# Designing a minibinder for a restriction endonuclease subunit

The target is restriction endonuclease subunit S from Lactobacillales, possibly a single domain of it.

Target sequence: MDLPTLTISAGHGWLDQKERFSGNIAGKEQKNYTLLTRGELSYNHGNSKLAKYGAVFQLNDFEEALVPKVYHSFKMVNGNSGLFIEYLFSTKLPDKELRKLISSGARMDGLLNITYNDFVTINLTIPRNKEEQIAIGSFFQELDQLITLQQRELELMRL

Starting binder: MNLDEILSIAEKHKFSKRIRKYFFFVLAPILEEDDDDDDDDDETDVERFLRLLKKFKQRFWDAISLSGLKRSQ

All structures and binding effects here are computed, not measured.

## Arginine in place of Lys57

The starting binder is our first reference, the design to beat. Its Lys57, in helix 3, touches the target's Tyr87, Phe140 and Leu143 and forms a salt bridge with Asp144. How does arginine here affect the bound state?

Result: It is predicted to be destabilised. Arginine keeps those contacts, reaches Ile147 and hydrogen-bonds to Tyr87, so the contacts do not explain the decline.

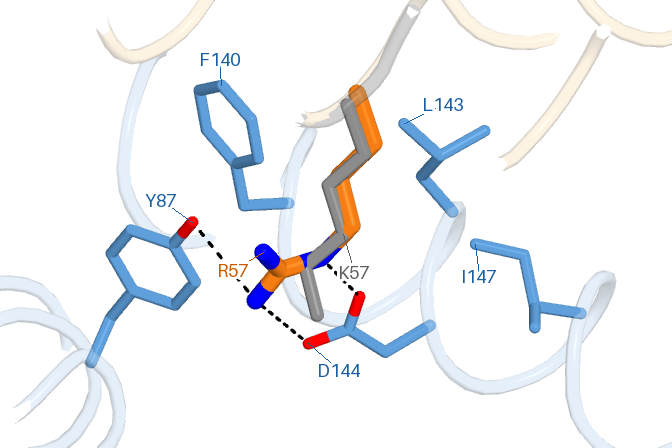
Arginine (orange) in place of Lys57 (gray), with target Tyr87, Phe140 and Asp144 (blue). Only one of the repeated predictions is pictured each time, with dashes for its possible hydrogen bonds; the text follows the consensus of the predictions, so the two can differ.

## Isoleucine in place of Gly68

The binder's Gly68, late in helix 3, has no consistent target contact. Should you expect isoleucine to boost binding?

Result: Yes, a large boost is predicted, and this mutant becomes the reference. Isoleucine meets the target's loop at Thr125, Ile126 and Pro127, probably burying surface that glycine leaves uncovered.

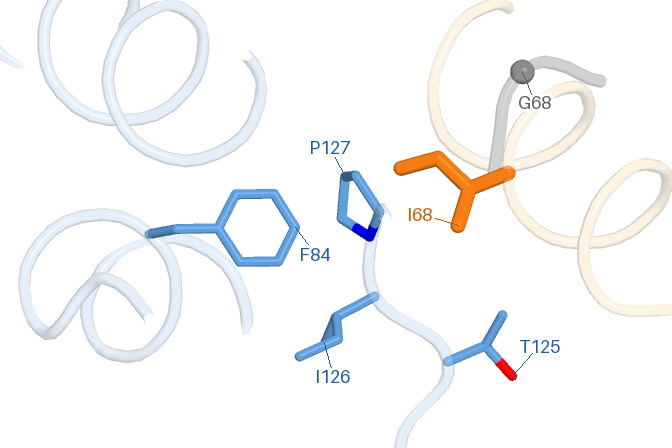
Isoleucine in place of Gly68, with target Thr125, Ile126 and Pro127.

## Valine in place of Met1, phenylalanine in place of Glu5

The binder's Met1 makes no lasting contact, while Glu5, in helix 1, rests against target Leu146. True or false: this mutant and the reference bind about equally?

Result: False; predicted binding is far weaker. Val1 stays uninvolved and Phe5 only grazes Leu146. The ring may fit poorly, but neither substitution is tested alone.

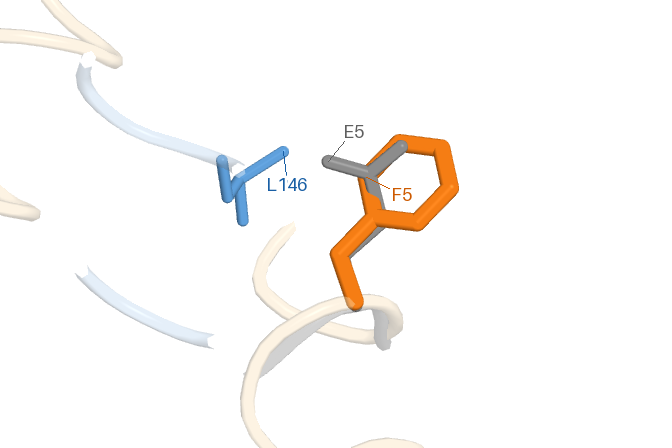
Phenylalanine in place of Glu5, with target Leu146.

## Leucine in place of Ala10, phenylalanine in place of Trp61

The binder's Ala10, in helix 1, brushes target Phe139. Trp61, in helix 3, spans target Phe84, Tyr87, Leu88, Thr91, Leu93 and Phe140. What happens to the bound state?

Result: It is strongly destabilised in the prediction. Leu10 still only brushes Phe139, while Phe61 loses Phe84, Leu88 and Leu93. The smaller ring may underfill this site, though Leu10 could contribute.

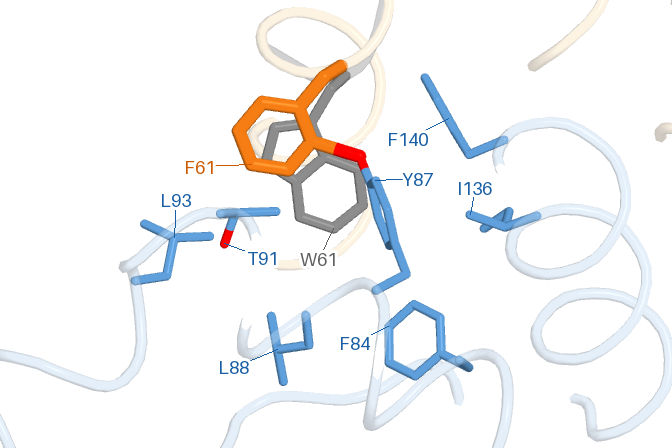
Phenylalanine in place of Trp61, with target Phe84, Tyr87, Leu88 and Phe140.

## Histidine in place of Lys54, isoleucine in place of Trp61

In binder helix 3, Lys54 lies against target Ile147 and Trp61 covers the largely hydrophobic patch around target Tyr87. Is a boost in binding likely?

Result: No, expect a steep decline. His54 retains Ile147, but Ile61 gives up Phe84, Leu88 and Leu93. As in the previous mutant, the binder's His13 and Lys57 also lose contacts, which casts suspicion on removing tryptophan.

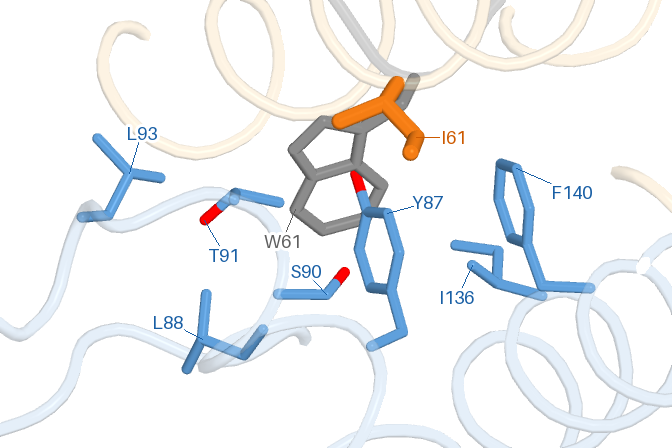
Isoleucine in place of Trp61, with target Tyr87, Leu88 and Phe140.

## Leucine in place of His13, valine in place of Lys57

The binder's loop residue His13 hydrogen-bonds to target Ser138 and touches Phe139; Lys57 pairs with target Asp144. True or false: binding stays about the same?

Result: False; predicted binding is much worse. The mutant cannot be placed reliably on the target. Neither new side chain can supply the original polar interaction, a plausible but unconfirmed cause.

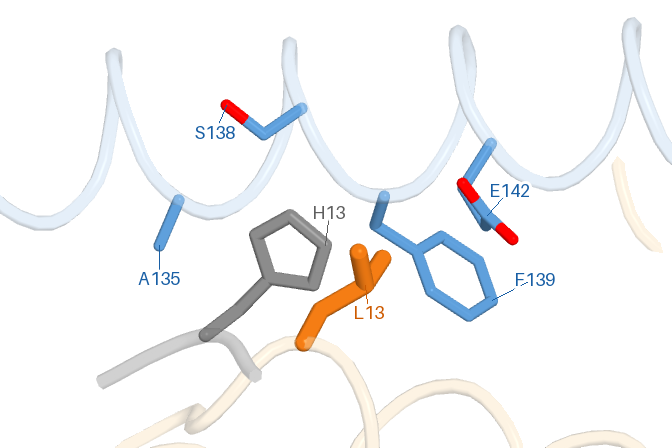
Leucine in place of His13, with target Ser138, Phe139 and Glu142.

## Lysine in place of Ala10

The binder's Ala10 makes only glancing contact with target Phe139. How would you characterise lysine's impact on the bound state?

Result: Its predicted stability is essentially unaltered, so the reference stays. Lysine's contact is equally faint, and its flexible chain may simply point into solvent.

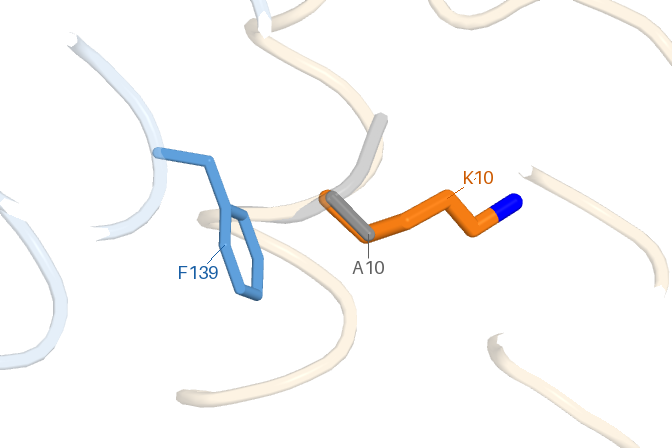
Lysine in place of Ala10, with target Phe139.

## Arginine in place of Lys57, alongside Ile68

The binder's Lys57 still lies along target Tyr87, Phe140 and Leu143, paired with Asp144. With Ile68 present, should arginine boost binding?

Result: No, a decline is again predicted. Arginine keeps the salt bridge and adds Ile147, but binder Phe49 loses target Leu146. The bulkier tip may subtly shift the helix.

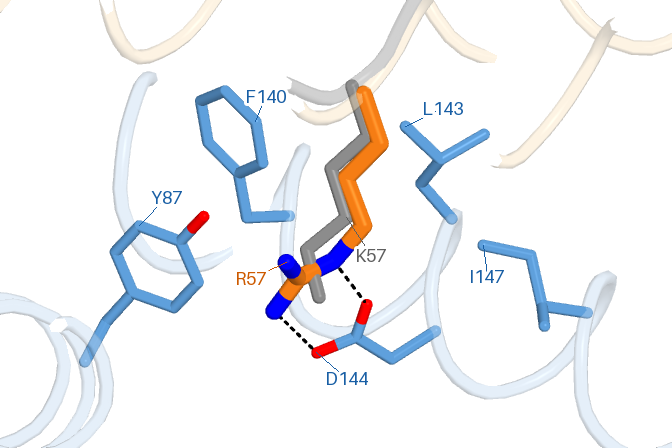
Arginine in place of Lys57, with target Tyr87, Asp144 and Ile147.

## Tyrosine in place of Leu53

The binder's Leu53, in helix 3, nestles against target Leu146 and Ile147. True or false: the tyrosine mutant binds about as well as the reference?

Result: False; it is predicted to bind far worse, and its position on the target is uncertain. A long ring with a polar tip probably cannot fit between these closely apposed helices.

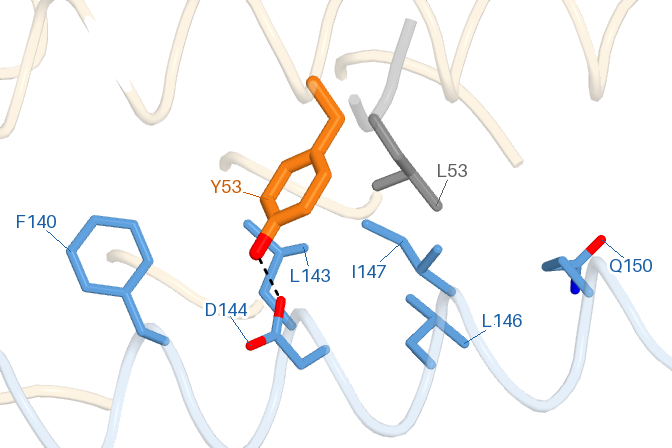
Tyrosine in place of Leu53, with target Leu143, Leu146 and Ile147.

## Arginine in place of Lys12, histidine in place of Ser65

The binder's Lys12, in helix 1, forms a salt bridge with target Glu142. Ser65, in helix 3, scarcely reaches target Leu93. How does the bound state respond?

Result: It is predicted to be stabilised, and this mutant becomes the reference. Arg12 preserves the salt bridge and His65 settles against Leu93. The added packing may help, but the credit cannot be divided.

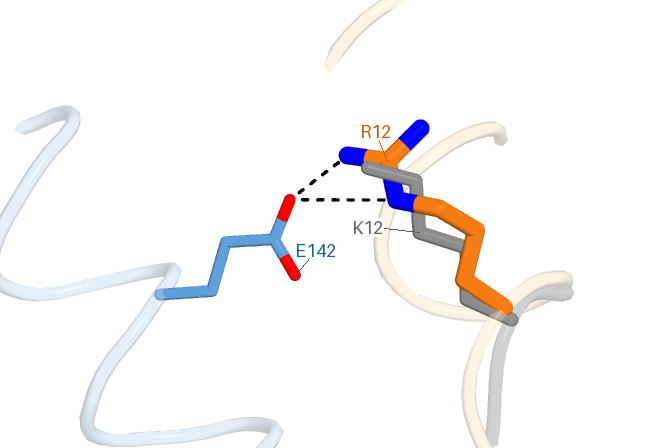
Arginine in place of Lys12, with target Glu142.

## Phenylalanine in place of Trp61

The binder's Trp61 still stretches from target Phe84 to Phe140. Should phenylalanine, on its own, boost binding?

Result: No, expect a large decline. Phe61 loses Phe84 and Leu88, and binder Lys57 loses target Tyr87. This substitution suffices for the drop, suggesting that the site needs tryptophan's broad double ring.

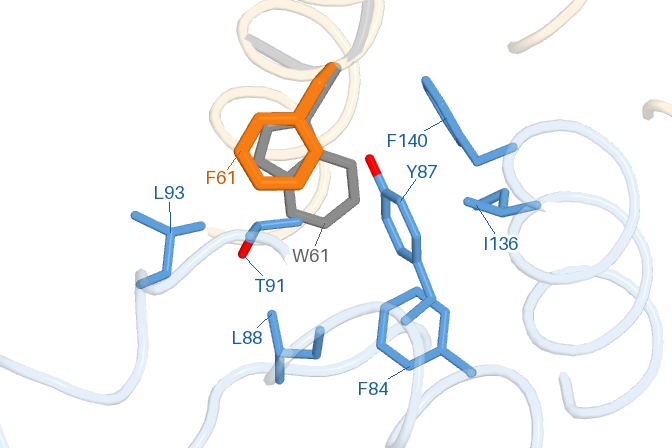
Phenylalanine in place of Trp61, with target Phe84, Leu88 and Leu93.

## Glutamine in place of His13, lysine in place of Leu69, asparagine in place of Ser72

The binder's His13 now hydrogen-bonds to target Ser138 and Glu142. Late in helix 3, Leu69 contacts target Thr125, which Ser72 just skims. True or false: mutant and reference bind about equally?

Result: False; the mutant is predicted to bind better and becomes the reference. Gln13 keeps the hydrogen bonds, Lys69 eases off Thr125, and Asn72 hydrogen-bonds to the backbone of target Ile126. Binder Arg71 replaces Arg18 as partner to target Glu132, while Ala10 and His65 gain packing. The backbone bond may help anchor the helix, though no substitution is isolated.

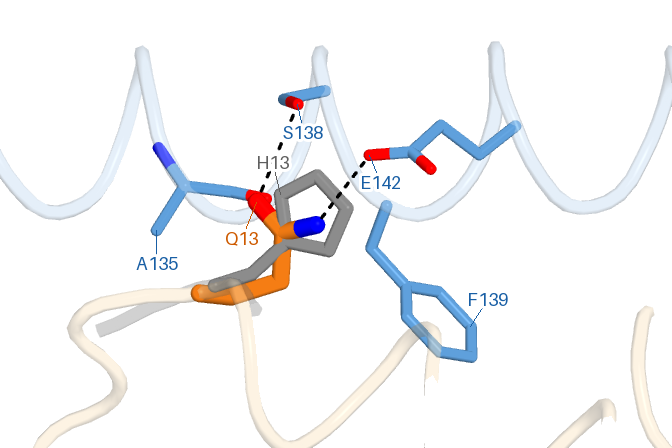
Glutamine in place of His13, with target Ser138, Phe139 and Glu142.

## Methionine in place of Phe15

The binder's loop residue Phe15 sits against target Ala135, Ile136 and Phe139. What does methionine do to the bound state?

Result: The prediction is strong destabilisation. Methionine retains only Phe139, and binder Gln13 loses its hydrogen bond to target Ser138. The rigid ring probably both fills this spot and steadies the loop.

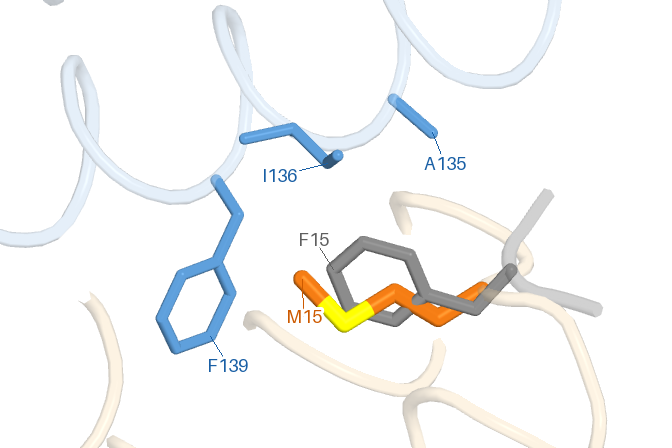
Methionine in place of Phe15, with target Ala135, Ile136 and Phe139.

## Leucine in place of Phe15, isoleucine in place of Leu50

The binder's Phe15 covers target Ala135, Ile136 and Phe139, while Leu50, in helix 3, meets target Ile147, Gln150 and Gln151. Should you expect a boost?

Result: No, predicted binding declines. Leu15 keeps the ring's partners, and Ile50 trades Ile147 for Leu154. Target Phe139 loses binder Phe23 but gains Ile6. Altered shape at either position could be responsible.

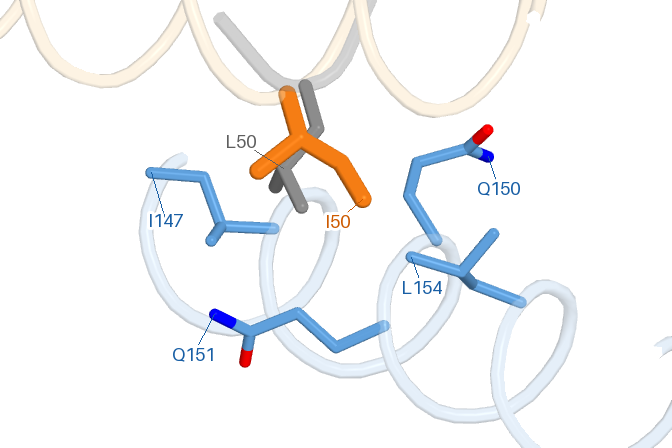
Isoleucine in place of Leu50, with target Ile147, Gln150 and Leu154.

## Leucine in place of Glu5

The binder's Glu5 leans on target Leu146. True or false: the leucine mutant and the reference bind about equally?

Result: True, according to the prediction, so the reference stays. Leucine keeps that contact, suggesting that charge matters little here. Target Glu132 switches from binder Arg71 back to Arg18.

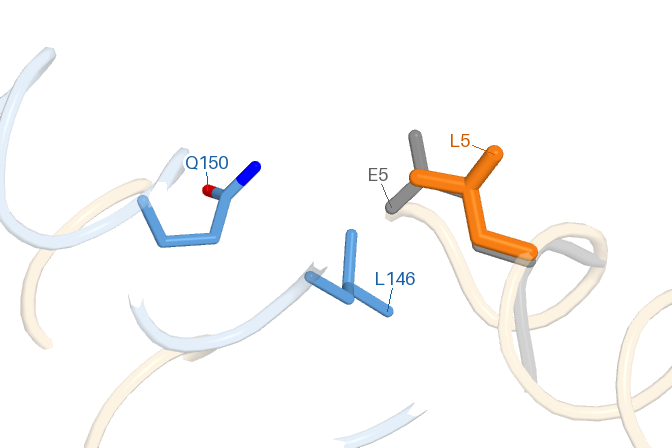
Leucine in place of Glu5, with target Leu146 and Gln150.

## Serine in place of Glu47

The binder's Glu47, early in helix 3, touches target Leu154 and forms a salt bridge with Arg158. How does serine affect the bound state?

Result: Predicted stability is about the same, and the reference stays. Serine keeps Leu154 but loses the salt bridge, which may be worth little at the interface's edge, where water competes for charges.

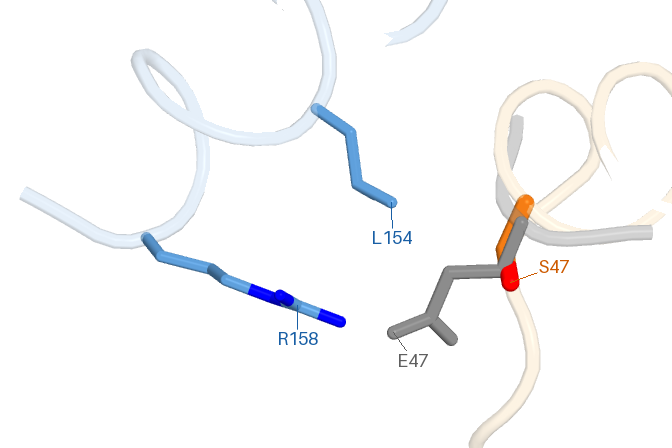
Serine in place of Glu47, with target Leu154 and Arg158.

## Asparagine in place of Leu50, valine in place of Lys57

The binder's Leu50 contacts target Ile147, Gln150 and Gln151; Lys57 reaches target Tyr87, Phe140, Leu143 and Asp144. Will this pair boost binding?

Result: No, a sharp decline is predicted. Asn50 merely grazes Gln150, and Val57 keeps only Phe140. Lost packing and the missing salt bridge probably both hurt, despite a new hydrogen bond from binder Asn72 to target Arg128.

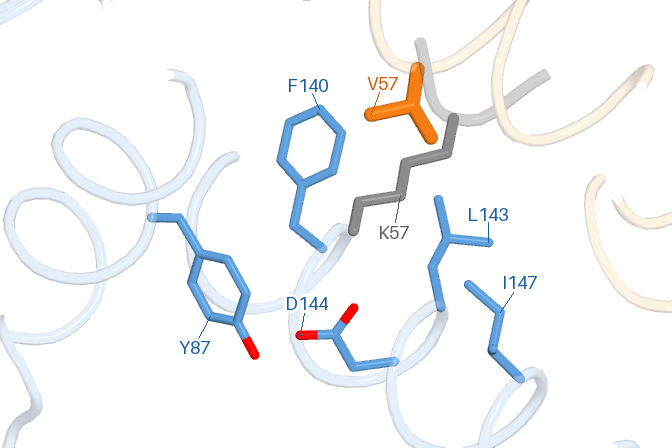
Valine in place of Lys57, with target Tyr87, Phe140 and Asp144.

## Proline in place of Ala10, arginine in place of Lys54, isoleucine in place of Phe56

The binder's Ala10 now rests on target Phe139, Lys54 on Ile147, and Phe56, in helix 3, on Phe139 and Leu143. True or false: binding is about unchanged?

Result: False; predicted binding is far weaker. Arg54 keeps Ile147, but Pro10 and Ile56 disengage, and binder Glu5 and Ile9 lose contacts. Proline may distort helix 1 and isoleucine may leave a gap; their effects cannot be separated.

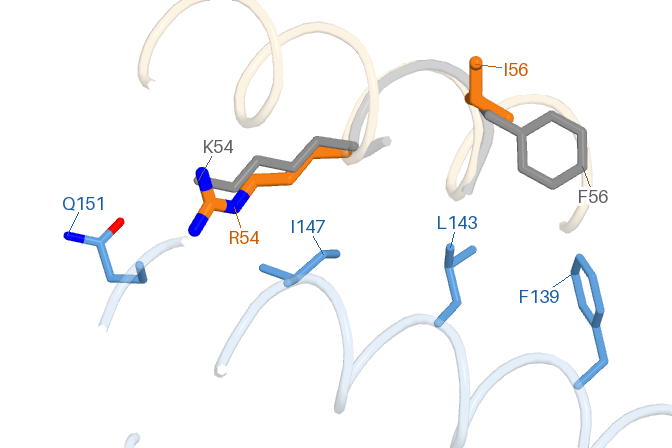
Arginine in place of Lys54 and isoleucine in place of Phe56, with target Phe139, Leu143 and Ile147.

## The final design

The best design carries Arg12, Gln13, His65, Ile68, Lys69 and Asn72. Its interface is confidently modelled, and its predicted binding far exceeds the starting binder's.

Final sequence: MNLDEILSIAERQKFSKRIRKYFFFVLAPILEEDDDDDDDDDETDVERFLRLLKKFKQRFWDAIHLSIKKRNQ

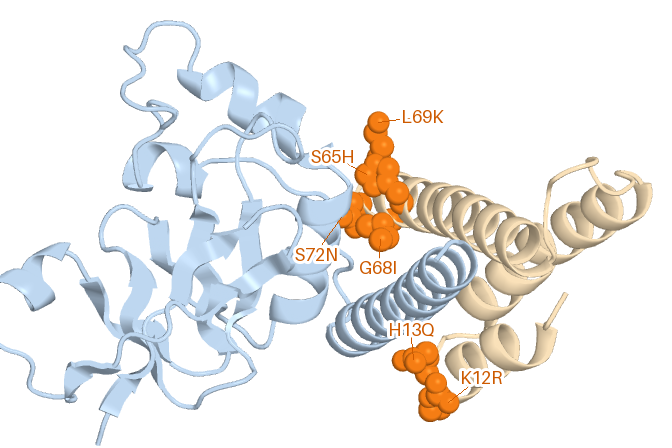
The final complex, with the target pale blue, the binder pale orange and substituted side chains as orange spheres.

## What this target wants

The predictions favor hydrophobic side chains fitted closely to the target's helices: binder Trp61 across Phe84, Tyr87 and Leu88, Phe15 against Ala135, Ile136 and Phe139, and Leu53 against Leu146 and Ile147. Leu50 and Phe56 also look worth keeping, though they are tested only in combination. The clearest single gain is Ile68, which extends coverage to the target's Thr125–Pro127 loop.

Among polar contacts, they favor binder Lys57 paired with target Asp144. The best design also offers a positive charge at 12 for Glu142, a hydrogen-bonding side chain at 13 for Ser138, and Asn72 for the Ile126 backbone.

Binder positions 5, 10 and 47 tolerate leucine, lysine and serine respectively, without predicted gain. The predictions argue against shrinking Trp61, tyrosine at 53, methionine at 15 and arginine at 57, even though that arginine touches more of the target.